# Substitutions in a minibinder against ribonuclease T

Target, ribonuclease T from Gammaproteobacteria: MTIENEALTLKKRFRGYFPVVVDVETAGFNAQTDALLEICTVTLKMDEDGVLHPASTIHFHVEPFEGANLEKEALEFNGIRDPYSPLRGAVSEQEALKEIYKLIRKEQKAADCSRALWCHTQHST

Starting binder, 67 residues: MSLLDKIEEFIKKDLNDFKYSAENAVALSDDSDDLSFEEFRKLVRERVISRASSSSSSVIFFPFLKN

Co-folded model of the target and the binder:
Amino acid sequence: MTIENEALTLKKRFRGYFPVVVDVETAGFNAQTDALLEICTVTLKMDEDGVLHPASTIHFHVEPFEGANLEKEALEFNGIRDPYSPLRGAVSEQEALKEIYKLIRKEQKAADCSRALWCHTQHST
Amino acid sequence: MSLLDKIEEFIKKDLNDFKYSAENAVALSDDSDDLSFEEFRKLVRERVISRASSSSSSVIFFPFLKN
């Protein structure tokens, strides 16, 4: 088994940036007022052929923060009709983001990367 | 289709075909290495929520702590 190919590492592929892919569901597009309702974050690994695959996945349903705005049309589009339903198993925004922060820092350090690259998918809301 | 499904599709189709480009990274990066949690929360909300309407694919850099 030979894995000593120093020229093809995640660090070298992304010039020292650690790529992380994120997507969310929200109750609108105003960063100051609108609720974050769901967040999924995926770190990456690279195989011998340089192809990227998911490595670690962390996914939370998120409680609206106190006083958050909920746009009716956004809720209809994403299908989250009752953001406060206990059946969603949601956690606070602080809890979700804290765990995501910990995961990113742990894996970024393991990959010897100096910065994180957060790749956000385009979504159709 | 779940968020995870959307991310996996992005990785397979877009990210693997995407040439790495540092120009977008420089435009979004902050050289601060030691974000408090609250600063990280604000950055995530600003970059993820507010950019949902502006591009077909987004590359967002977060500053991070060095070892």

The binder's first helix lay across the target's largely hydrophobic strands, around V21, C40 and L52. Its second helix met the target helix bearing E93, L97 and Y101, and its C-terminal strand ran beside target R115 to H120. All structures and binding outcomes here were computed, not measured.

## Step 1: I7→R, I11→W, L15→W, A52→Q

Binder I7, I11 and L15, in the first helix, covered a target patch including V21, C40, V42, L44 and L52, while loop residue A52 grazed target F29. The predicted effect was negative, and the binder could not be placed reliably. A buried charge and bulky rings may have suited this patch poorly, though no substitution was tested alone.

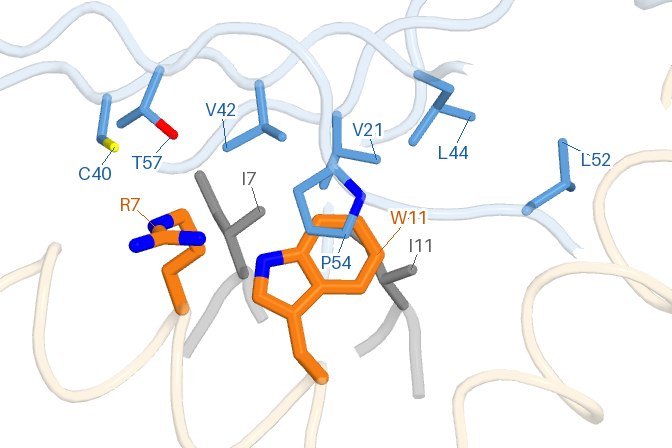
I7→R and I11→W near target V21, C40 and L52, with old side chains gray, new ones orange and target residues blue. Each close-up shows one of several predicted models, with close polar atoms joined by dashes; the text follows the consensus of the predictions, so the two can differ.

## Step 2: I7→L, E8→D, F10→Y, F64→I

In the first helix, I7 and F10 shared target V21, and E8 brushed target P54. Strand residue F64 rested on target R115. The variant scored below the starting design. The helix replacements kept their partners, while I64 formed a backbone hydrogen bond with target S114. These contacts did not explain the decline.

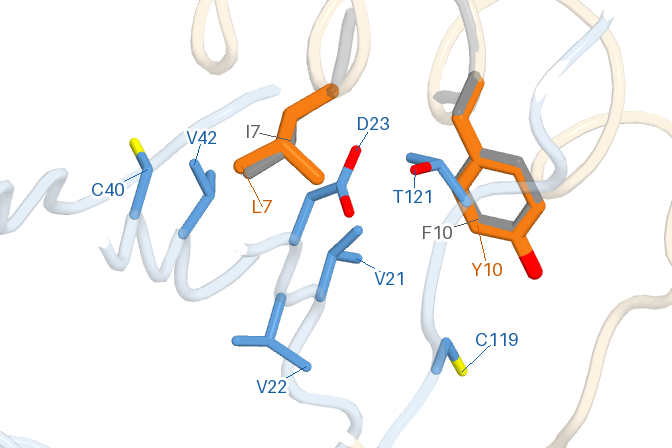
I7→L and F10→Y beside target V21, C40, C119 and T121.

## Step 3: L15→V

Binder L15 packed against target L52. Shortening it was predicted to be neutral, and the change was not kept. Valine only skimmed target V21, L44 and L52, suggesting that close packing here contributed little.

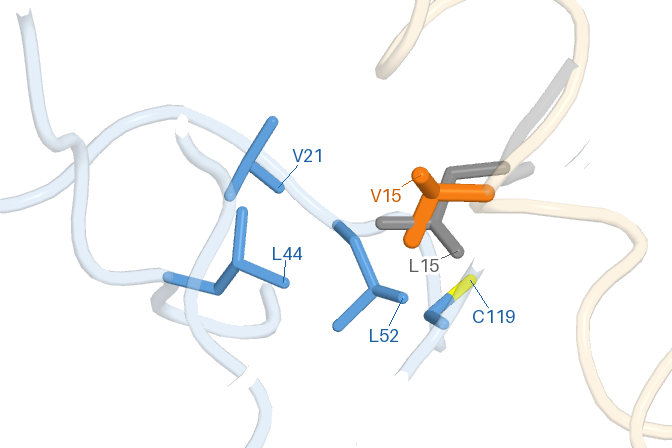
L15→V near target V21, L44 and L52.

## Step 4: E8→G, I11→V

Binder E8 lay near target P54, and I11 contacted target V21, L44 and L52. The pair scored about level with the starting design, which stayed in place. Glycine had no lasting contact, while valine met target L44, L52 and H53. A smaller branched hydrophobe apparently sufficed at position 11.

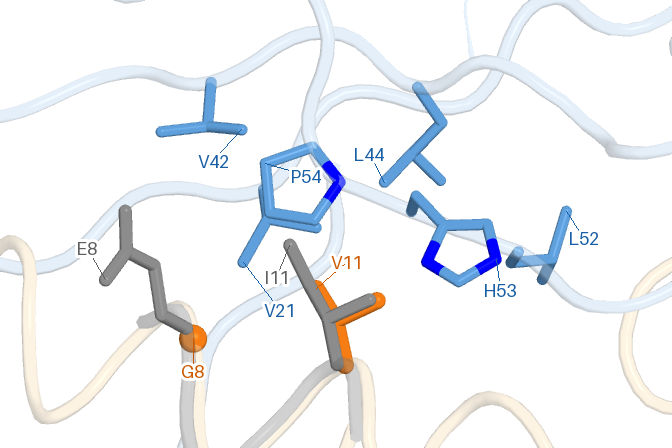
I11→V and E8→G near target L44, L52, H53 and P54.

## Step 5: A52→L, I60→K

Binder A52 lightly touched target F29, as strand residue I60 did target W118 to H120. The calculation was indifferent, and neither substitution was retained. Leucine reached target V24 and H120, and lysine paired its backbone with that of H120. Losses elsewhere, including binder I49 against target F29, may have offset these gains.

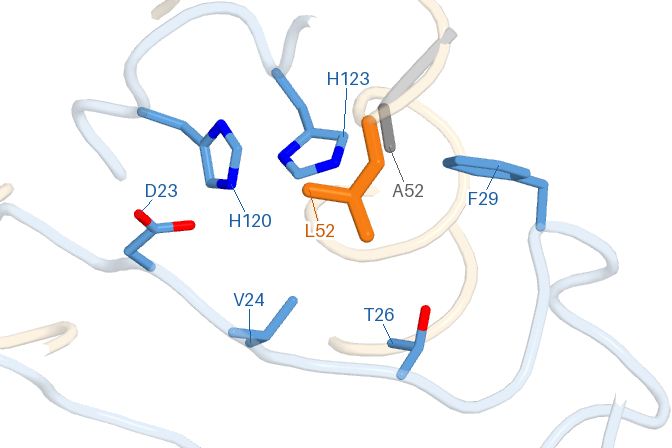
A52→L among target V24, F29 and H120.

## Step 6: D31→E, R45→D, S55→D, S56→A

Second-helix R45 formed a salt bridge with target E93 and hydrogen-bonded to the target backbone at A31 and D34. In the binder's loops, D31 paired with target R115, while the serines made little contact. The set was disfavored by the calculation, which found no dependable binding arrangement. Charge reversal at 45 was a plausible cause, since aspartate would repel E93 and could not donate those hydrogen bonds, but it was not isolated.

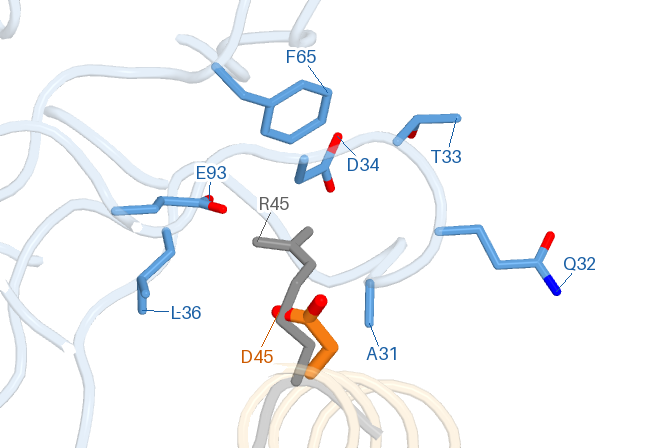
R45→D near target A31, D34, F65 and E93.

## Step 7: S53→P, S58→V

Binder loop residue S53 had no stable partner, and strand residue S58 grazed target H120. The pair was predicted to improve binding and became the working design. The binder shifted: P53 packed against target F29, V58 paired backbones with target V22, and F61 now lay on target F14, Y17 and P19. Proline may have stiffened the loop while β-branched valine encouraged strand pairing; their contributions were not separated.

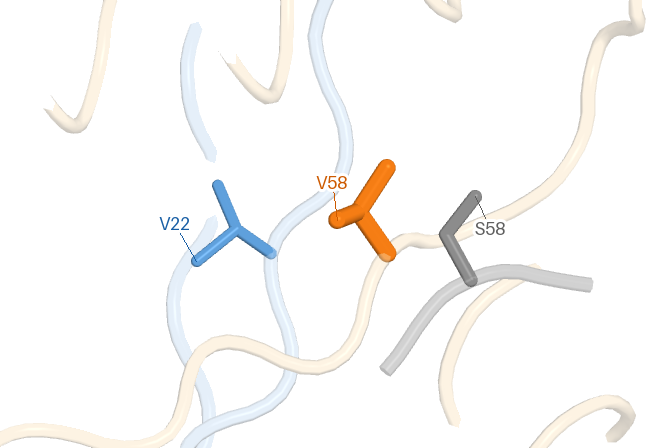
S58→V beside target V22, with the old binder laid onto the new pose.

## Step 8: L3→I, F61→Y

First-helix L3 sat against target D23 to E25 and E38 to C40, and binder F61 against target F14, Y17 and P19. The predicted effect was negligible, leaving the working design unchanged. Both replacements preserved those contacts, with isoleucine adding target H59, as seemed reasonable for conservative substitutions.

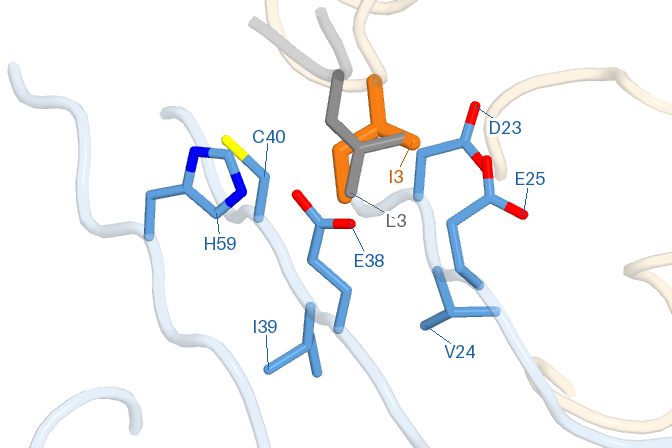
L3→I among target D23, E25, C40 and H59.

## Step 9: S36→M

S36, in the binder's second helix, only just reached target Y101. The substitution was predicted to be beneficial and was carried forward. Methionine packed against Y101, which also gained hydrogen bonds from binder D33. The longer, nonpolar side chain probably covered the aromatic ring better than serine had.

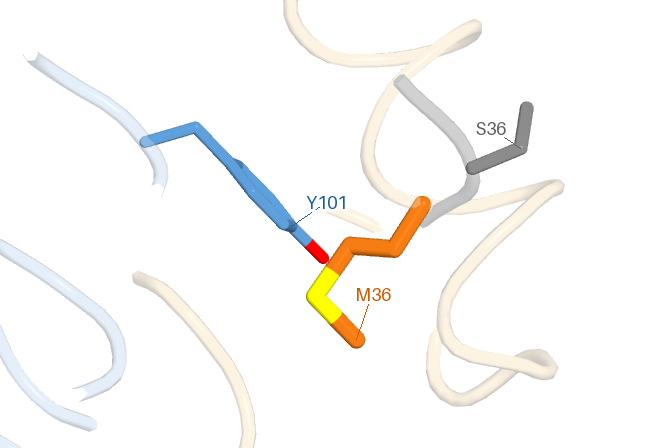
S36→M beside target Y101.

## Step 10: I49→Y, S56→N, S57→F, F62→K

In the binder loop, I49 contacted target T26 and L36, S56 brushed target D23, and S57 hydrogen-bonded to it. Strand residue F62 paired backbones with target F18 and nestled against target V20, Y101 and I104. The variant scored far below the working design. Although Y49 gained contacts, the binder shifted, K62 lost the phenylalanine's partners, and V58 no longer paired with target V22. Placing a charge at a hydrophobic anchor may have dislodged the strand, though the other substitutions could have contributed.

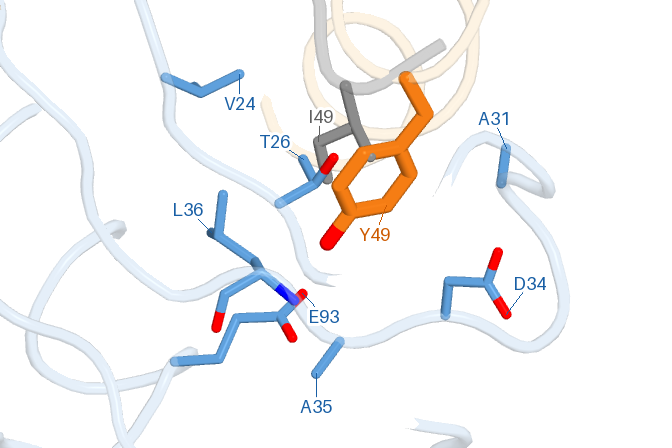
I49→Y near target T26, A31, A35 and L36.

## Step 11: K6→M, F18→L, E46→N, F64→Y

Binder K6 formed a salt bridge with target E25, binder F18 leaned on target R13, and E46 skimmed target A31. Binder F64 occupied a site including target Y17, F18 and Q108. The set was predicted to be neutral and was not adopted. Tyrosine kept the ring's contacts, while the other replacements made little or no contact, suggesting that those interactions were dispensable.

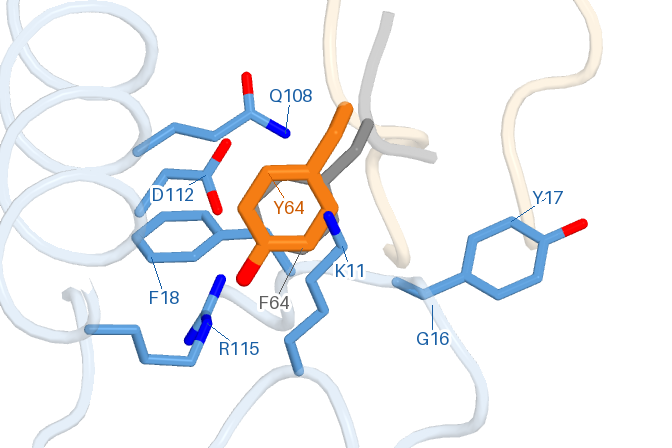
F64→Y among target K11, Y17, F18 and Q108.

## Step 12: S56→T, P63→R

Binder S56 lay loosely against target D23. Strand residue P63 packed against target Y17, its backbone hydrogen-bonding to target Q108. The pair was predicted to impair binding. Threonine remained peripheral, and arginine kept Y17 but lost the Q108 bond. Binder D33 also lost its hydrogen bonds to target Y101, which may have mattered.

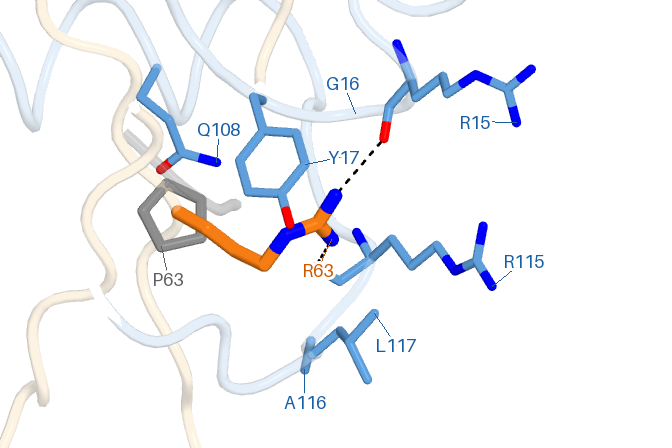
P63→R near target Y17 and Q108.

## Step 13: F40→V, I60→L, F64→S, L65→Y

Second-helix F40 covered target L97, I100 and Y101. Along the binder strand, I60 met target V20 and V22, F64 filled the site by target Y17, and L65 touched target R105. The predicted effect was negative. Leucine preserved the contacts at 60, but valine lost I100, tyrosine lost R105, and serine offered only a hydrogen bond to target G16. Reduced aromatic packing was a likely reason.

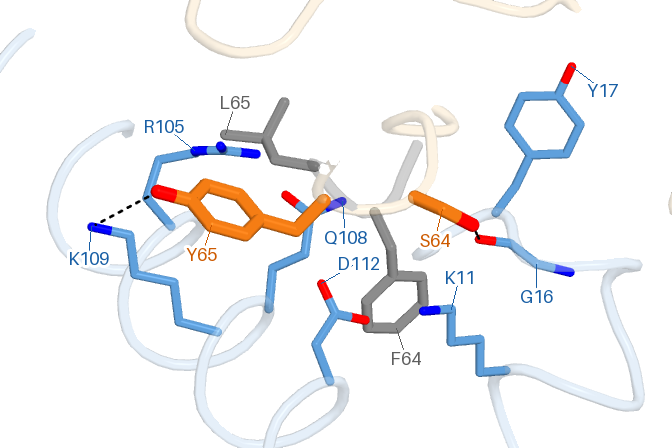
F64→S and L65→Y near target G16, Y17, R105 and Q108.

## Step 14: I7→F, P53→L, V58→L, F64→N

Binder I7 sat on the target strands, P53 on target F29 and F64 by target Y17, while V58 paired with target V22. The calculation strongly disfavored this set. Positions 7 and 58 kept their partners, but L53 left F29 and N64 scarcely reached the target. Either loss could have driven the decline.

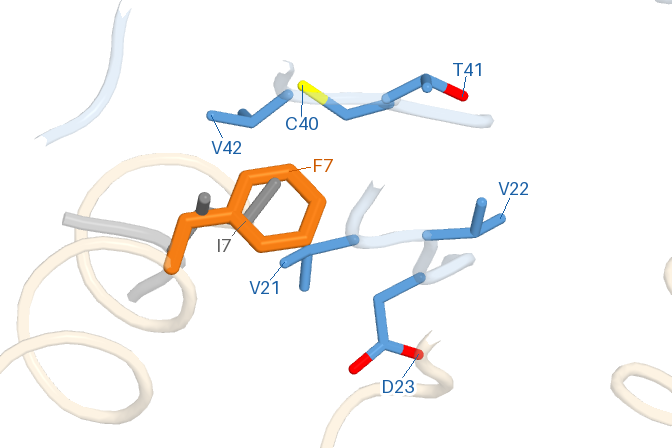
I7→F over target V21, D23, C40 and V42.

## Step 15: L4→K, L15→I, S57→V, P63→R

First-helix L4 contacted target C40 and T57, and L15 target L44 and L52. Binder S57 hydrogen-bonded to target D23, and P63 rested on target Y17. The variant scored above the working design and replaced it. Lysine retained only T57, isoleucine and arginine kept their packing partners, and valine packed against target V21 and D23. Extra hydrophobic contact at 57 may have helped. P63→R had also appeared in the disfavored step 12, so its own effect remained unclear.

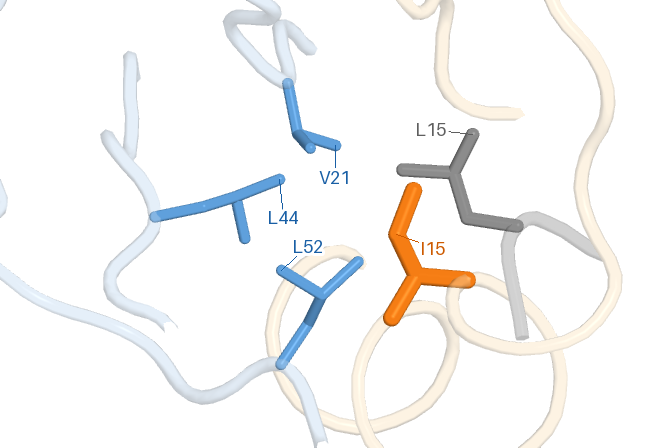
L15→I near target V21, L44 and L52.

## Step 16: F64→N

Binder F64 now lay against target Y101, I104, R105 and Q108. Its replacement was predicted to be strongly deleterious. Asparagine hydrogen-bonded to target Q108 and S114 but gave up the packing along the helix. This lone substitution suggested that small polar contacts could not replace the ring's broad nonpolar surface.

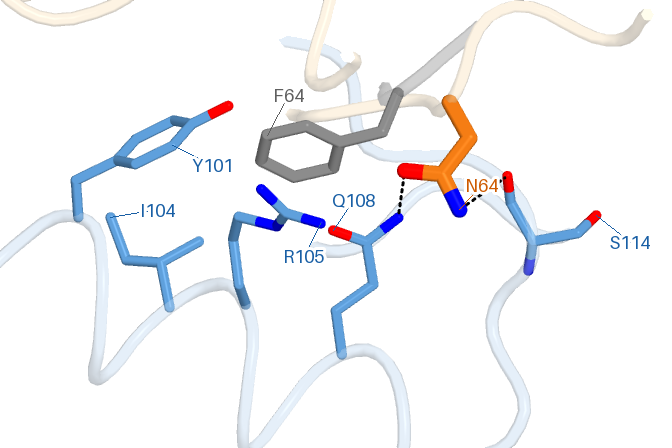
F64→N near target Y101, I104, Q108 and S114.

## What the predictions favored

The best design came from step 15 and scored far above the start, with a confidently modelled interface. It carried L4→K, L15→I, S36→M, S53→P, S57→V, S58→V and P63→R.

Final binder: MSLKDKIEEFIKKDINDFKYSAENAVALSDDSDDLMFEEFRKLVRERVISRAPSSSVVVIFFRFLKN

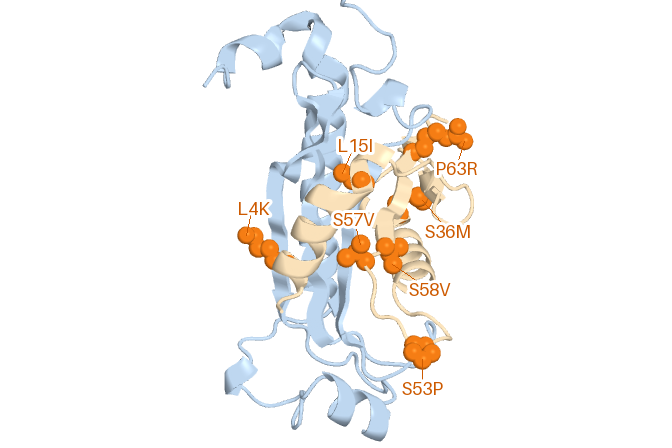
The final complex, with the target pale blue, the binder pale orange and side chains that differ from the start as orange spheres.

The predictions favored aliphatic side chains at binder positions 3, 7, 11 and 15, over the target's strands. In the second helix, aromatic F37 and F40 covered the region around target L97, and positively charged R45 complemented target E93. Methionine was preferred to serine at 36, although it was not among the final contacts.

The favored models also placed binder P53 against target F29 and paired the backbones of binder 58, 60 and 62 with target V22, V20 and F18. Aromatic rings at 61, 62 and 64 supplied that strand's main packing, with the clearest evidence at 64, where tyrosine was tolerated in one combination.

The calculations argued against a small polar residue at 64. Less certainly, because these came in groups, they also disfavored charges at 7 or 62, an acid at 45, tryptophans at 11 and 15, a smaller side chain at 40, and leucine at 53.